Biochemist: The target is phosphoglycerate mutase from Candidatus Woesebacteria.

Target sequence: MTYYIFRHGETHESKYKINYGENIETAEILPEATPVTKRLAYYLKNERVGAYFSSPYLRCKQTMEIIKKITGKGVVYDKRIGEEKVNRNLETFEDMFARVKEFHNSLIQKNIKSASICTHGGPIAILSSLILSGKVNQDDLSNYPKTGVLLVIEEGKLKSLDFNRA

Starting binder: LRELAALLSVLRERFRPALEELAARVRRRGEDVAATAEEFAREVQRHMRENGFFSGDSGPTRAELRELIERFLRELI

This is the structural model for those sequences.
Amino acid sequence: MTYYIFRHGETHESKYKINYGENIETAEILPEATPVTKRLAYYLKNERVGAYFSSPYLRCKQTMEIIKKITGKGVVYDKRIGEEKVNRNLETFEDMFARVKEFHNSLIQKNIKSASICTHGGPIAILSSLILSGKVNQDDLSNYPKTGVLLVIEEGKLKSLDFNRA
Amino acid sequence: LRELAALLSVLRERFRPALEELAARVRRRGEDVAATAEEFAREVQRHMRENGFFSGDSGPTRAELRELIERFLRELI
């Protein structure tokens, strides 16, 4: 399976490196995220990616609405790839690892050639580590790309494509 | 730029003694500057998260921090 993994479009909070606070599920992408997301969407379309998965957080939904308009493909929203829950302080690393691992196992069972996955830094760090090494260290949770960068993982090999530049 | 100004302020104000010690270690042992910066970026990102500077993935990536830390180390050595 080939994996196409990326974050939501840039938000005010990601641009200025500030806390989402109470808005972690409802923060919105910036208008400048649109052209970046469109370039990424055309790449996915040209790769003929047929299966699209996303976090249900608003910033991911907005990102996927742009992509859906270009690819014509429906999106499966999955709570297991939502960001670390910090405003309730109820989720440990082990909790997040478990739900993201369950999501990854569910993809493997679908017997599909490729998957597009729009999610967040924490889930990306876990997914990429599971796919590339089968192991996840809590210190690796900080190892994820900036917005507008697409990770492509095929046959245990990782490449990244930066769509922030035309 | 403005986005980098906050990161630079945190690095200069909160991590200056650690950056100076890392620079001395690099000079003393001939360590790879980029690898040293990568290791320290994990600690800085963790510190910023623990102190509420960002939530989820709103903060700097490890790569963004590594680039800034590497720049500081090269200036200090």
């Amino acid at each position: 399976m080939t994996y196409y993994i990326f974050r939501h479009g840039e938000t005010h909070e990601s641009k200025y490196k500030i806390n989402y606070g109470e808005n972690i599920e409802t923060a919105e992408i910036l208008p400048e995220a649109t052209p970046v997301t469109k370039r990424l969407a055309y790449y996915l379309k040209n790769e003929r990616v047929g299966a699209y998965f996303s976090s249900p957080y608003l910033r991911c939904k907005q990102t996927m609405e742009i992509i859906k308009k270009i690819t014509g493909k429906g999106v499966v929203y999955d709570k297991r790839i939502g960001e670390e829950k910090v405003n309730r302080n109820l989720e440990t690393f082990e909790d997040m690892f478990a739900r993201v691992k369950e999501f990854h196992n569910s993809l493997i069972q679908k017997n599909i050639k490729s998957a597009s996955i729009c999610t967040h830094g924490g889930p990306i760090a876990i997914l990429s580590s599971l796919i590339l090494s089968g192991k996840v260290n809590q210190d690796d949770l900080s190892n994820y790309p900036k917005t507008g960068v697409l990770l492509v993982i095929e046959e245990g090999k990782l490449k990244s494509l930066d769509f922030n530049r035309a | 730029l403005r986005e980098l100004a906050a990161l630079l302020s945190v690095l200069r104000e909160r991590f200056r003694p650690a950056l100076e010690e890392l620079a001395a270690r690099v000079r003393r042992r001939g360590e790879d500057v980029a690898a040293t910066a990568e290791e320290f970026a994990r600690e800085v990102q963790r510190h910023m998260r623990e102190n509420g500077f960002f939530s989820g993935d709103s903060g700097p990536t490890r790569a963004e921090l590594r680039e800034l830390i590497e720049r500081f180390l090269r200036e200090l050595i």

Structural biologist: Every structure and every effect on binding here is computed, not measured.

Biochemist: Does G52M make the binder hold the target more tightly or more loosely?

Structural biologist: Neither; predicted binding is about the same. The loop glycine's backbone hydrogen-bonds to target N19, whereas methionine rests against target V86. That may be an even trade, and the starting design stays.

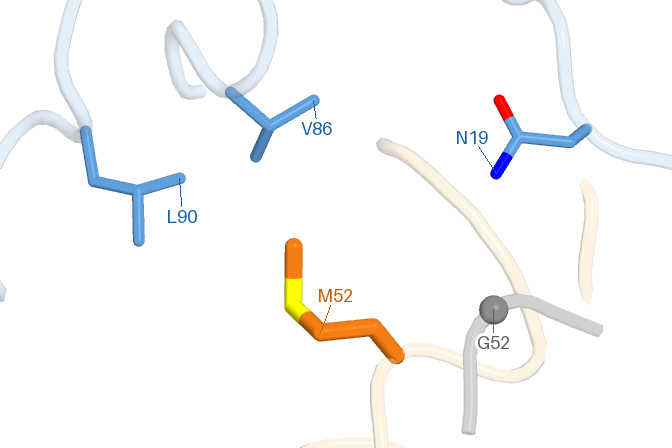
G52M near target N19, V86 and L90, with the old side chain gray, the new one orange and target residues blue. These views use one predicted model apiece and draw its polar contacts as dashes; the text follows the consensus of the predictions, so the two can differ.

Biochemist: Evaluate G52E + F53Q + G59Q: better, worse or equivalent?

Structural biologist: Worse in the prediction, with no reliable placement on the target. In the starting design, G52 bonds to target N19, while F53 and G59 only graze the surface. Replacing loop glycines may restrict the backbone, but no single substitution can be blamed.

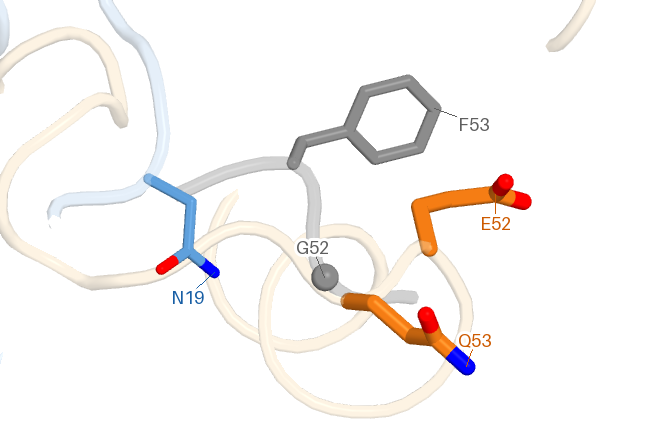
F53Q and G52E near target N19, overlaid on the earlier pose.

Biochemist: Does Q45M leave the target bound more firmly?

Structural biologist: No, about as firmly in the model, so it is not kept. On helix 2, glutamine touches and hydrogen-bonds to target S142. Methionine keeps only the touch, suggesting that this glutamine's bond contributes little.

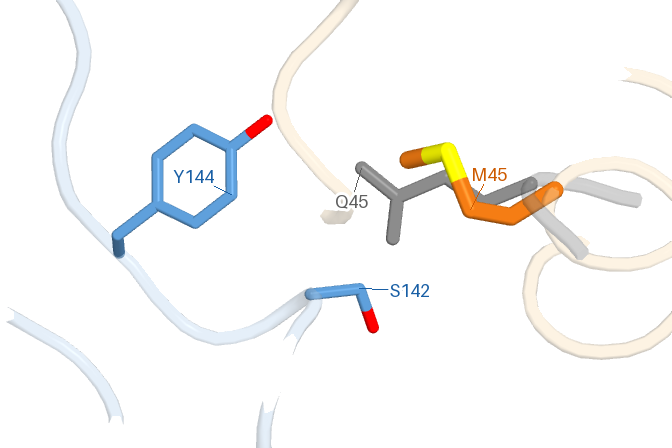
Q45M beside target S142 and Y144.

Biochemist: Is binding tighter or looser with E3G + F53Y + F54L + E64M?

Structural biologist: Looser, by prediction, and the pose is uncertain. Glycine removes the E3 side chain that lies against target K15 and Y16, and methionine cannot replace the salt bridge from E64 on helix 3 to target K17. Either could matter, as could changing the loop phenylalanines, though they hardly reach the target.

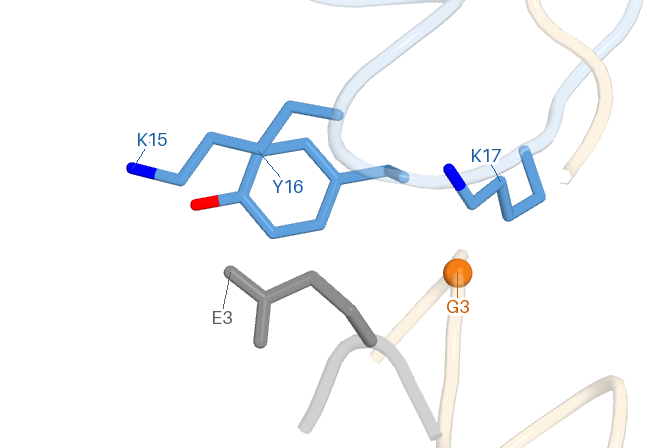
E3G near target K15, Y16 and K17, overlaid on the earlier pose.

Biochemist: How does R46W + G56L + S58A + E64D compare?

Structural biologist: It is a worse predicted binder, without a dependable pose. Tryptophan gives up the charge that pairs R46 with target D139, and alanine lacks the hydroxyl S58 offers the backbone of target I18. Aspartate shortens the reach toward target K17, and leucine may crowd the loop. Their effects cannot be separated.

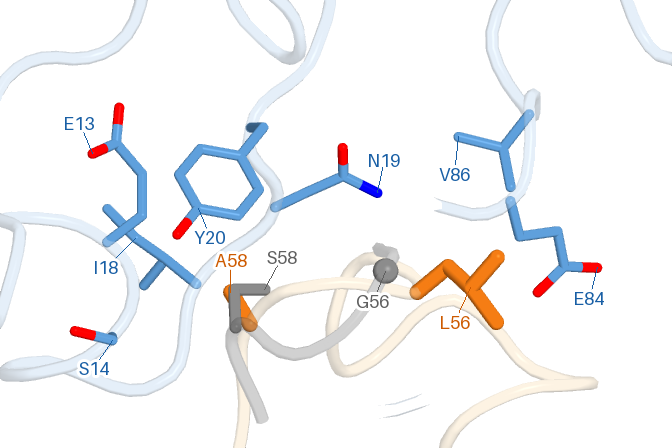
S58A and G56L near target E13, I18, N19 and Y20, overlaid on the earlier pose.

Biochemist: Does P60I give a firmer hold?

Structural biologist: No, the computed hold is less firm, and the binder's position becomes unclear. P60 sits against target K17. Isoleucine is also nonpolar, so I suspect what matters is the way proline's ring constrains the loop.

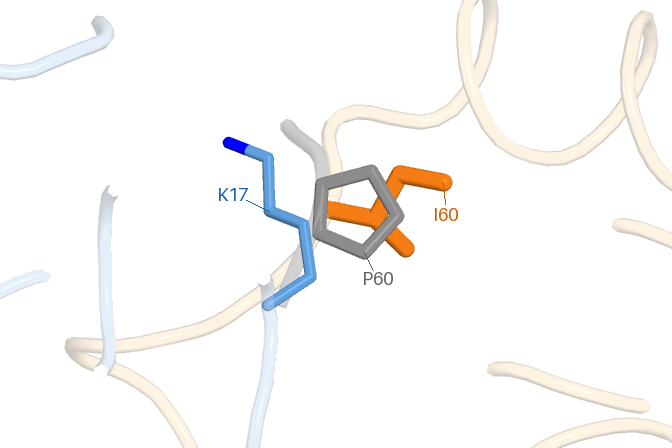
P60I beside target K17.

Biochemist: Does S55D bind more tightly or more loosely?

Structural biologist: More tightly, the model predicts, making it the best design so far. The loop serine hydrogen-bonds to target N19 and the backbone of Y20. Aspartate nestles against both, bonds to N19 through backbone, and engages the backbones of target Y20 and G21. A short carboxylate is well suited to accepting bonds from backbone amides, which plausibly outweighs the bonds lost at binder Q45 and G52.

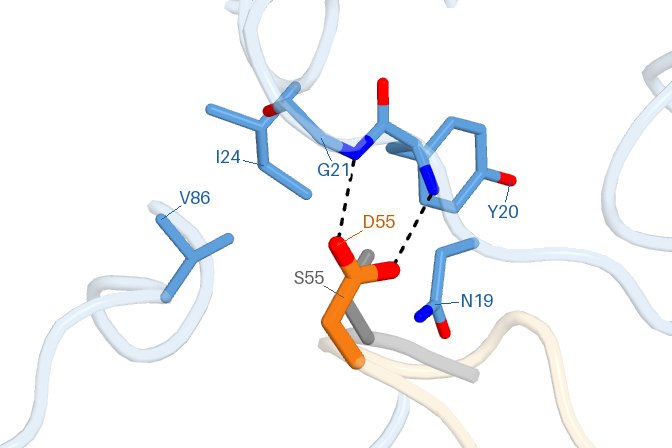
S55D among target N19, Y20, G21 and V86.

Biochemist: What is the verdict on L1W + R46F + F54Q + G59F?

Structural biologist: Far worse predicted binding, with no trustworthy pose. Binder L1 has no lasting contact, but R46F removes a charge near target D139, F54Q removes a ring now lying against target K17, and G59F adds bulk to the loop. Any of these could contribute.

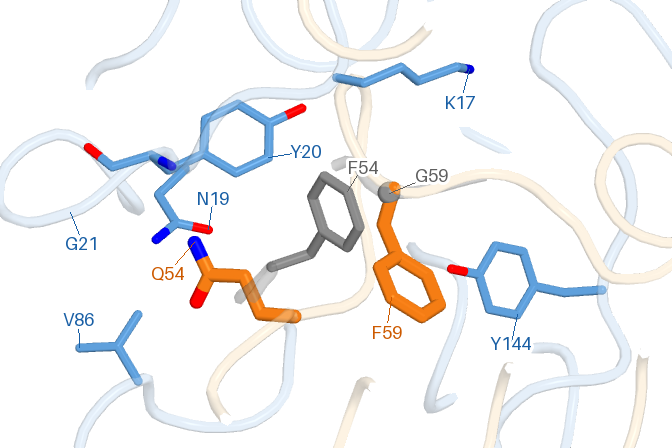
F54Q and G59F near target K17, N19 and Y144, overlaid on the earlier pose.

Biochemist: Is the target held more firmly with E3F + Q45E + D55Q?

Structural biologist: No, the prediction is about level, so the S55D design stays. Glutamine 55 loses aspartate's bonds to target N19, Y20 and G21 and touches target V86. Glutamate 45 gains hydrogen bonds to target S142, and residue 3 shifts from target Y16 to K17. Binder R42 also pairs with target D140, so gains may be offsetting losses.

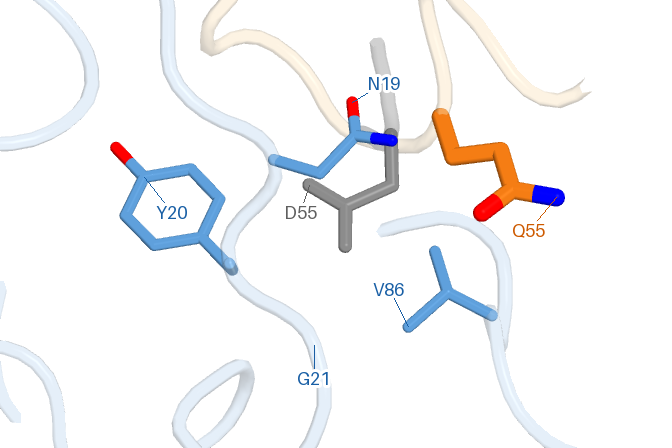
D55Q near target N19, Y20, G21 and V86.

Biochemist: Tighter or looser with Q45S?

Structural biologist: Tighter in the model, and it joins S55D in the best design so far. Glutamine by now only touches target S142, whereas serine hydrogen-bonds to it. Binder R42 gains a salt bridge to target D140, and binder R62 a backbone-to-backbone bond with S142. The smaller side chain may let both helices settle against this target loop.

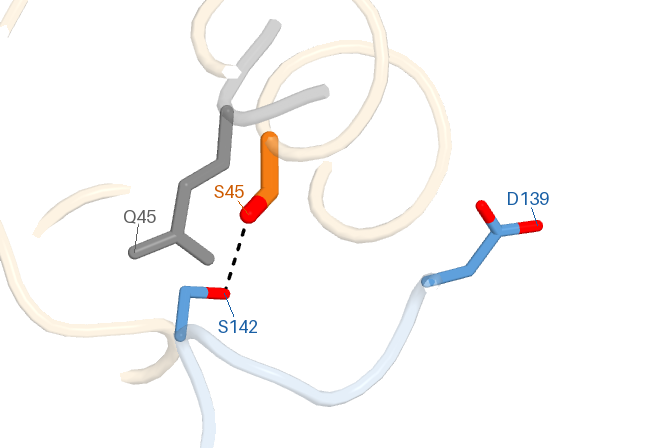
Q45S near target D139 and S142.

Biochemist: Evaluate R42S + R46Q + R49M + D57S.

Structural biologist: A far worse binder by computation, and it cannot be placed with confidence. The helix 2 arginines meet target D140, D139 and E84, respectively. Binder D57 forms salt bridges with target R7 and R59 and hydrogen-bonds to target H8 and G121. Neutral replacements probably cost this charge pairing, though I cannot say which loss matters most.

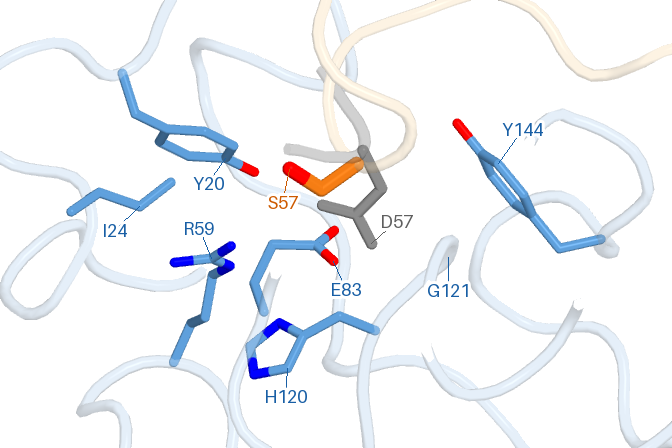
D57S near target R59, E83, H120 and G121, overlaid on the earlier pose.

Biochemist: Does V10I + H47F + L65Q make the hold firmer?

Structural biologist: Yes, firmer as predicted, and all three carry forward. On helix 3, L65 has no lasting target contact, but glutamine's amide hydrogen-bonds to target S142. Binder R49 also gains a bond to target Q138. Positions 10 and 47 stay off the interface, yet could affect the fold, so Q65 cannot take sole credit.

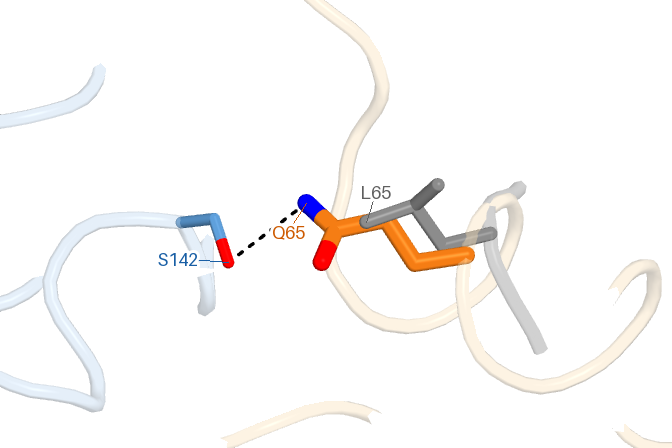
L65Q beside target S142.

Biochemist: Which way does E3L move binding?

Structural biologist: Toward a looser predicted hold, so it is dropped. Near the binder's N-terminus, glutamate lies against target Y16 and K17, while leucine keeps only K17. Losing the tyrosine contact may be the cost.

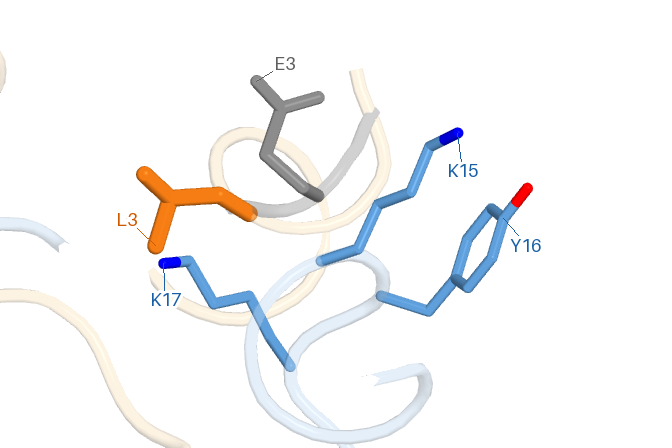
E3L near target K15, Y16 and K17.

Biochemist: Is S45L + F54Y + D55F + R62L better, worse or equivalent?

Structural biologist: Far worse in the prediction. Leucine 45 touches target S142 without a hydrogen bond, and tyrosine 54 loses the contact with target K17. Phenylalanine 55 leans on target N19 but cannot bond to the backbone of Y20 and G21. Leucine 62 keeps the backbone bond to target S142 but loses arginine's links to D139 and D140. Together, this suggests nonpolar contact is a poor substitute at these polar sites.

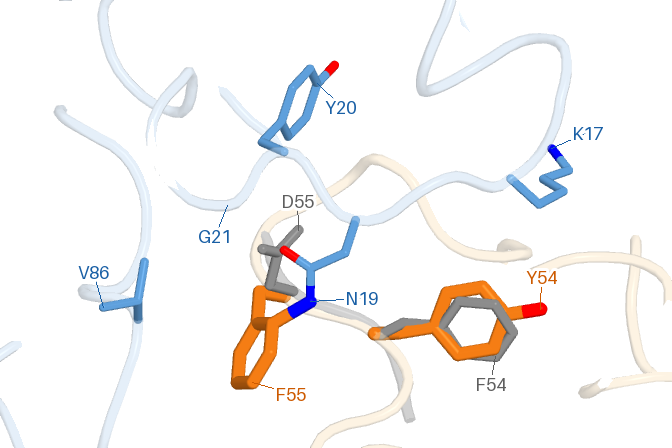
D55F and F54Y near target K17, N19, Y20 and G21.

Biochemist: Is the target bound more firmly with E3D + S45T + D57Y + S58N?

Structural biologist: No, much less firmly in the model, with no credible pose. The substitutions at 3, 45 and 58 are modest changes beside target Y16, S142 and Y20, respectively. D57Y puts a large neutral ring where a small carboxylate meets target R7 and R59. It is my main suspect, though it is not isolated.

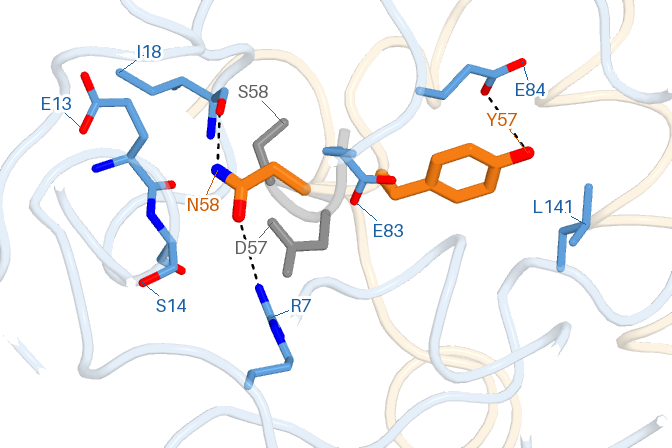
D57Y and S58N near target R7, E13, I18 and E83, overlaid on the earlier pose.

Biochemist: Does E3P + L4W + L68V bind more tightly or more loosely?

Structural biologist: More loosely, by prediction, so it is set aside. Proline 3 touches target K17 but not Y16, and tryptophan 4 presses against K17, which leucine only brushed. Position 68 stays off the interface, and binder Q65 loses its bond to target S142. The lost contacts may outweigh the added one.

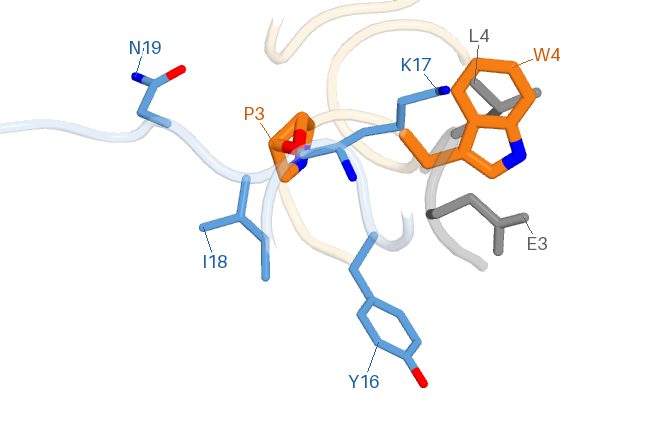
E3P and L4W near target Y16 and K17, with the old binder overlaid on the new pose.

Biochemist: How does E3P + L8E + L68V + L76R rate?

Structural biologist: It is a better predicted binder, and all four are kept. Proline 3 now rests on target Y16 rather than K17, and binder L1 joins it there. Positions 8, 68 and 76 make no lasting target contact, so the contacts explain the gain only partly. The previous design shares E3P + L68V, so the difference lies in leaving L4 alone, adding the charged helix residues, or both.

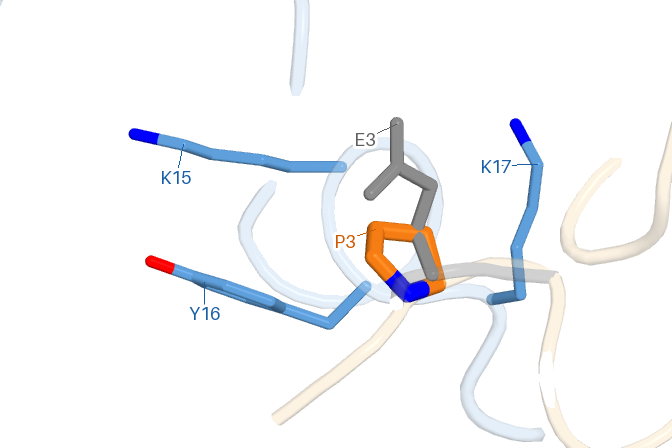
E3P near target K15, Y16 and K17.

Biochemist: Which design is best overall?

Structural biologist: That one, carrying E3P + L8E + V10I + Q45S + H47F + S55D + L65Q + L68V + L76R. It is predicted to bind far better than the start, with a confidently modelled interface.

Final binder: LRPLAALESILRERFRPALEELAARVRRRGEDVAATAEEFAREVSRFMRENGFFDGDSGPTRAEQREVIERFLRERI

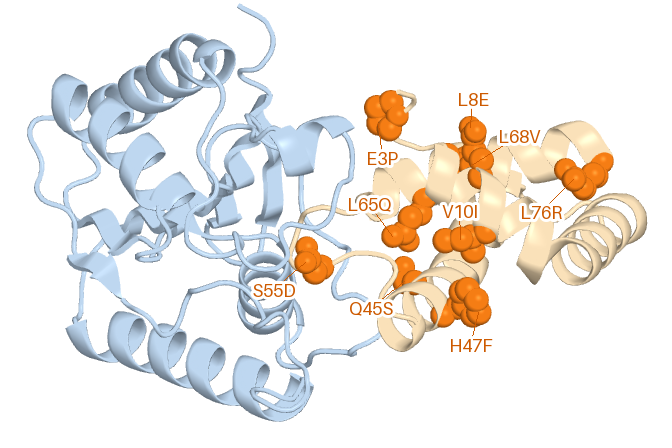
The final complex, with the target pale blue, the binder pale orange and side chains that differ from the start as orange spheres.

Biochemist: What does this target want from a binder?

Structural biologist: The predictions favor a loop carrying short acidic side chains. Binder D57 reaches target R7, H8 and R59, although it is only ever replaced alongside other residues. Aspartate beats serine at 55, bonding to the backbone of target Y20 and G21, though a design with glutamine there holds level in combination. Proline is preferred over isoleucine at 60.

On the helices, they favor serine at 45 and, less certainly, glutamine at 65, both bonding to target S142. Arginines at 42, 46, 49 and 62 complement target D139, D140 and E84. Binder F54 and E64 meet target K17, while L1 and P3 cover target Y16.

The things to avoid, judging mostly from combined substitutions, are neutralizing those charges, putting bulky rings at 55, 57 or 59, and trading hydrogen bonds around target S142 for nonpolar contact.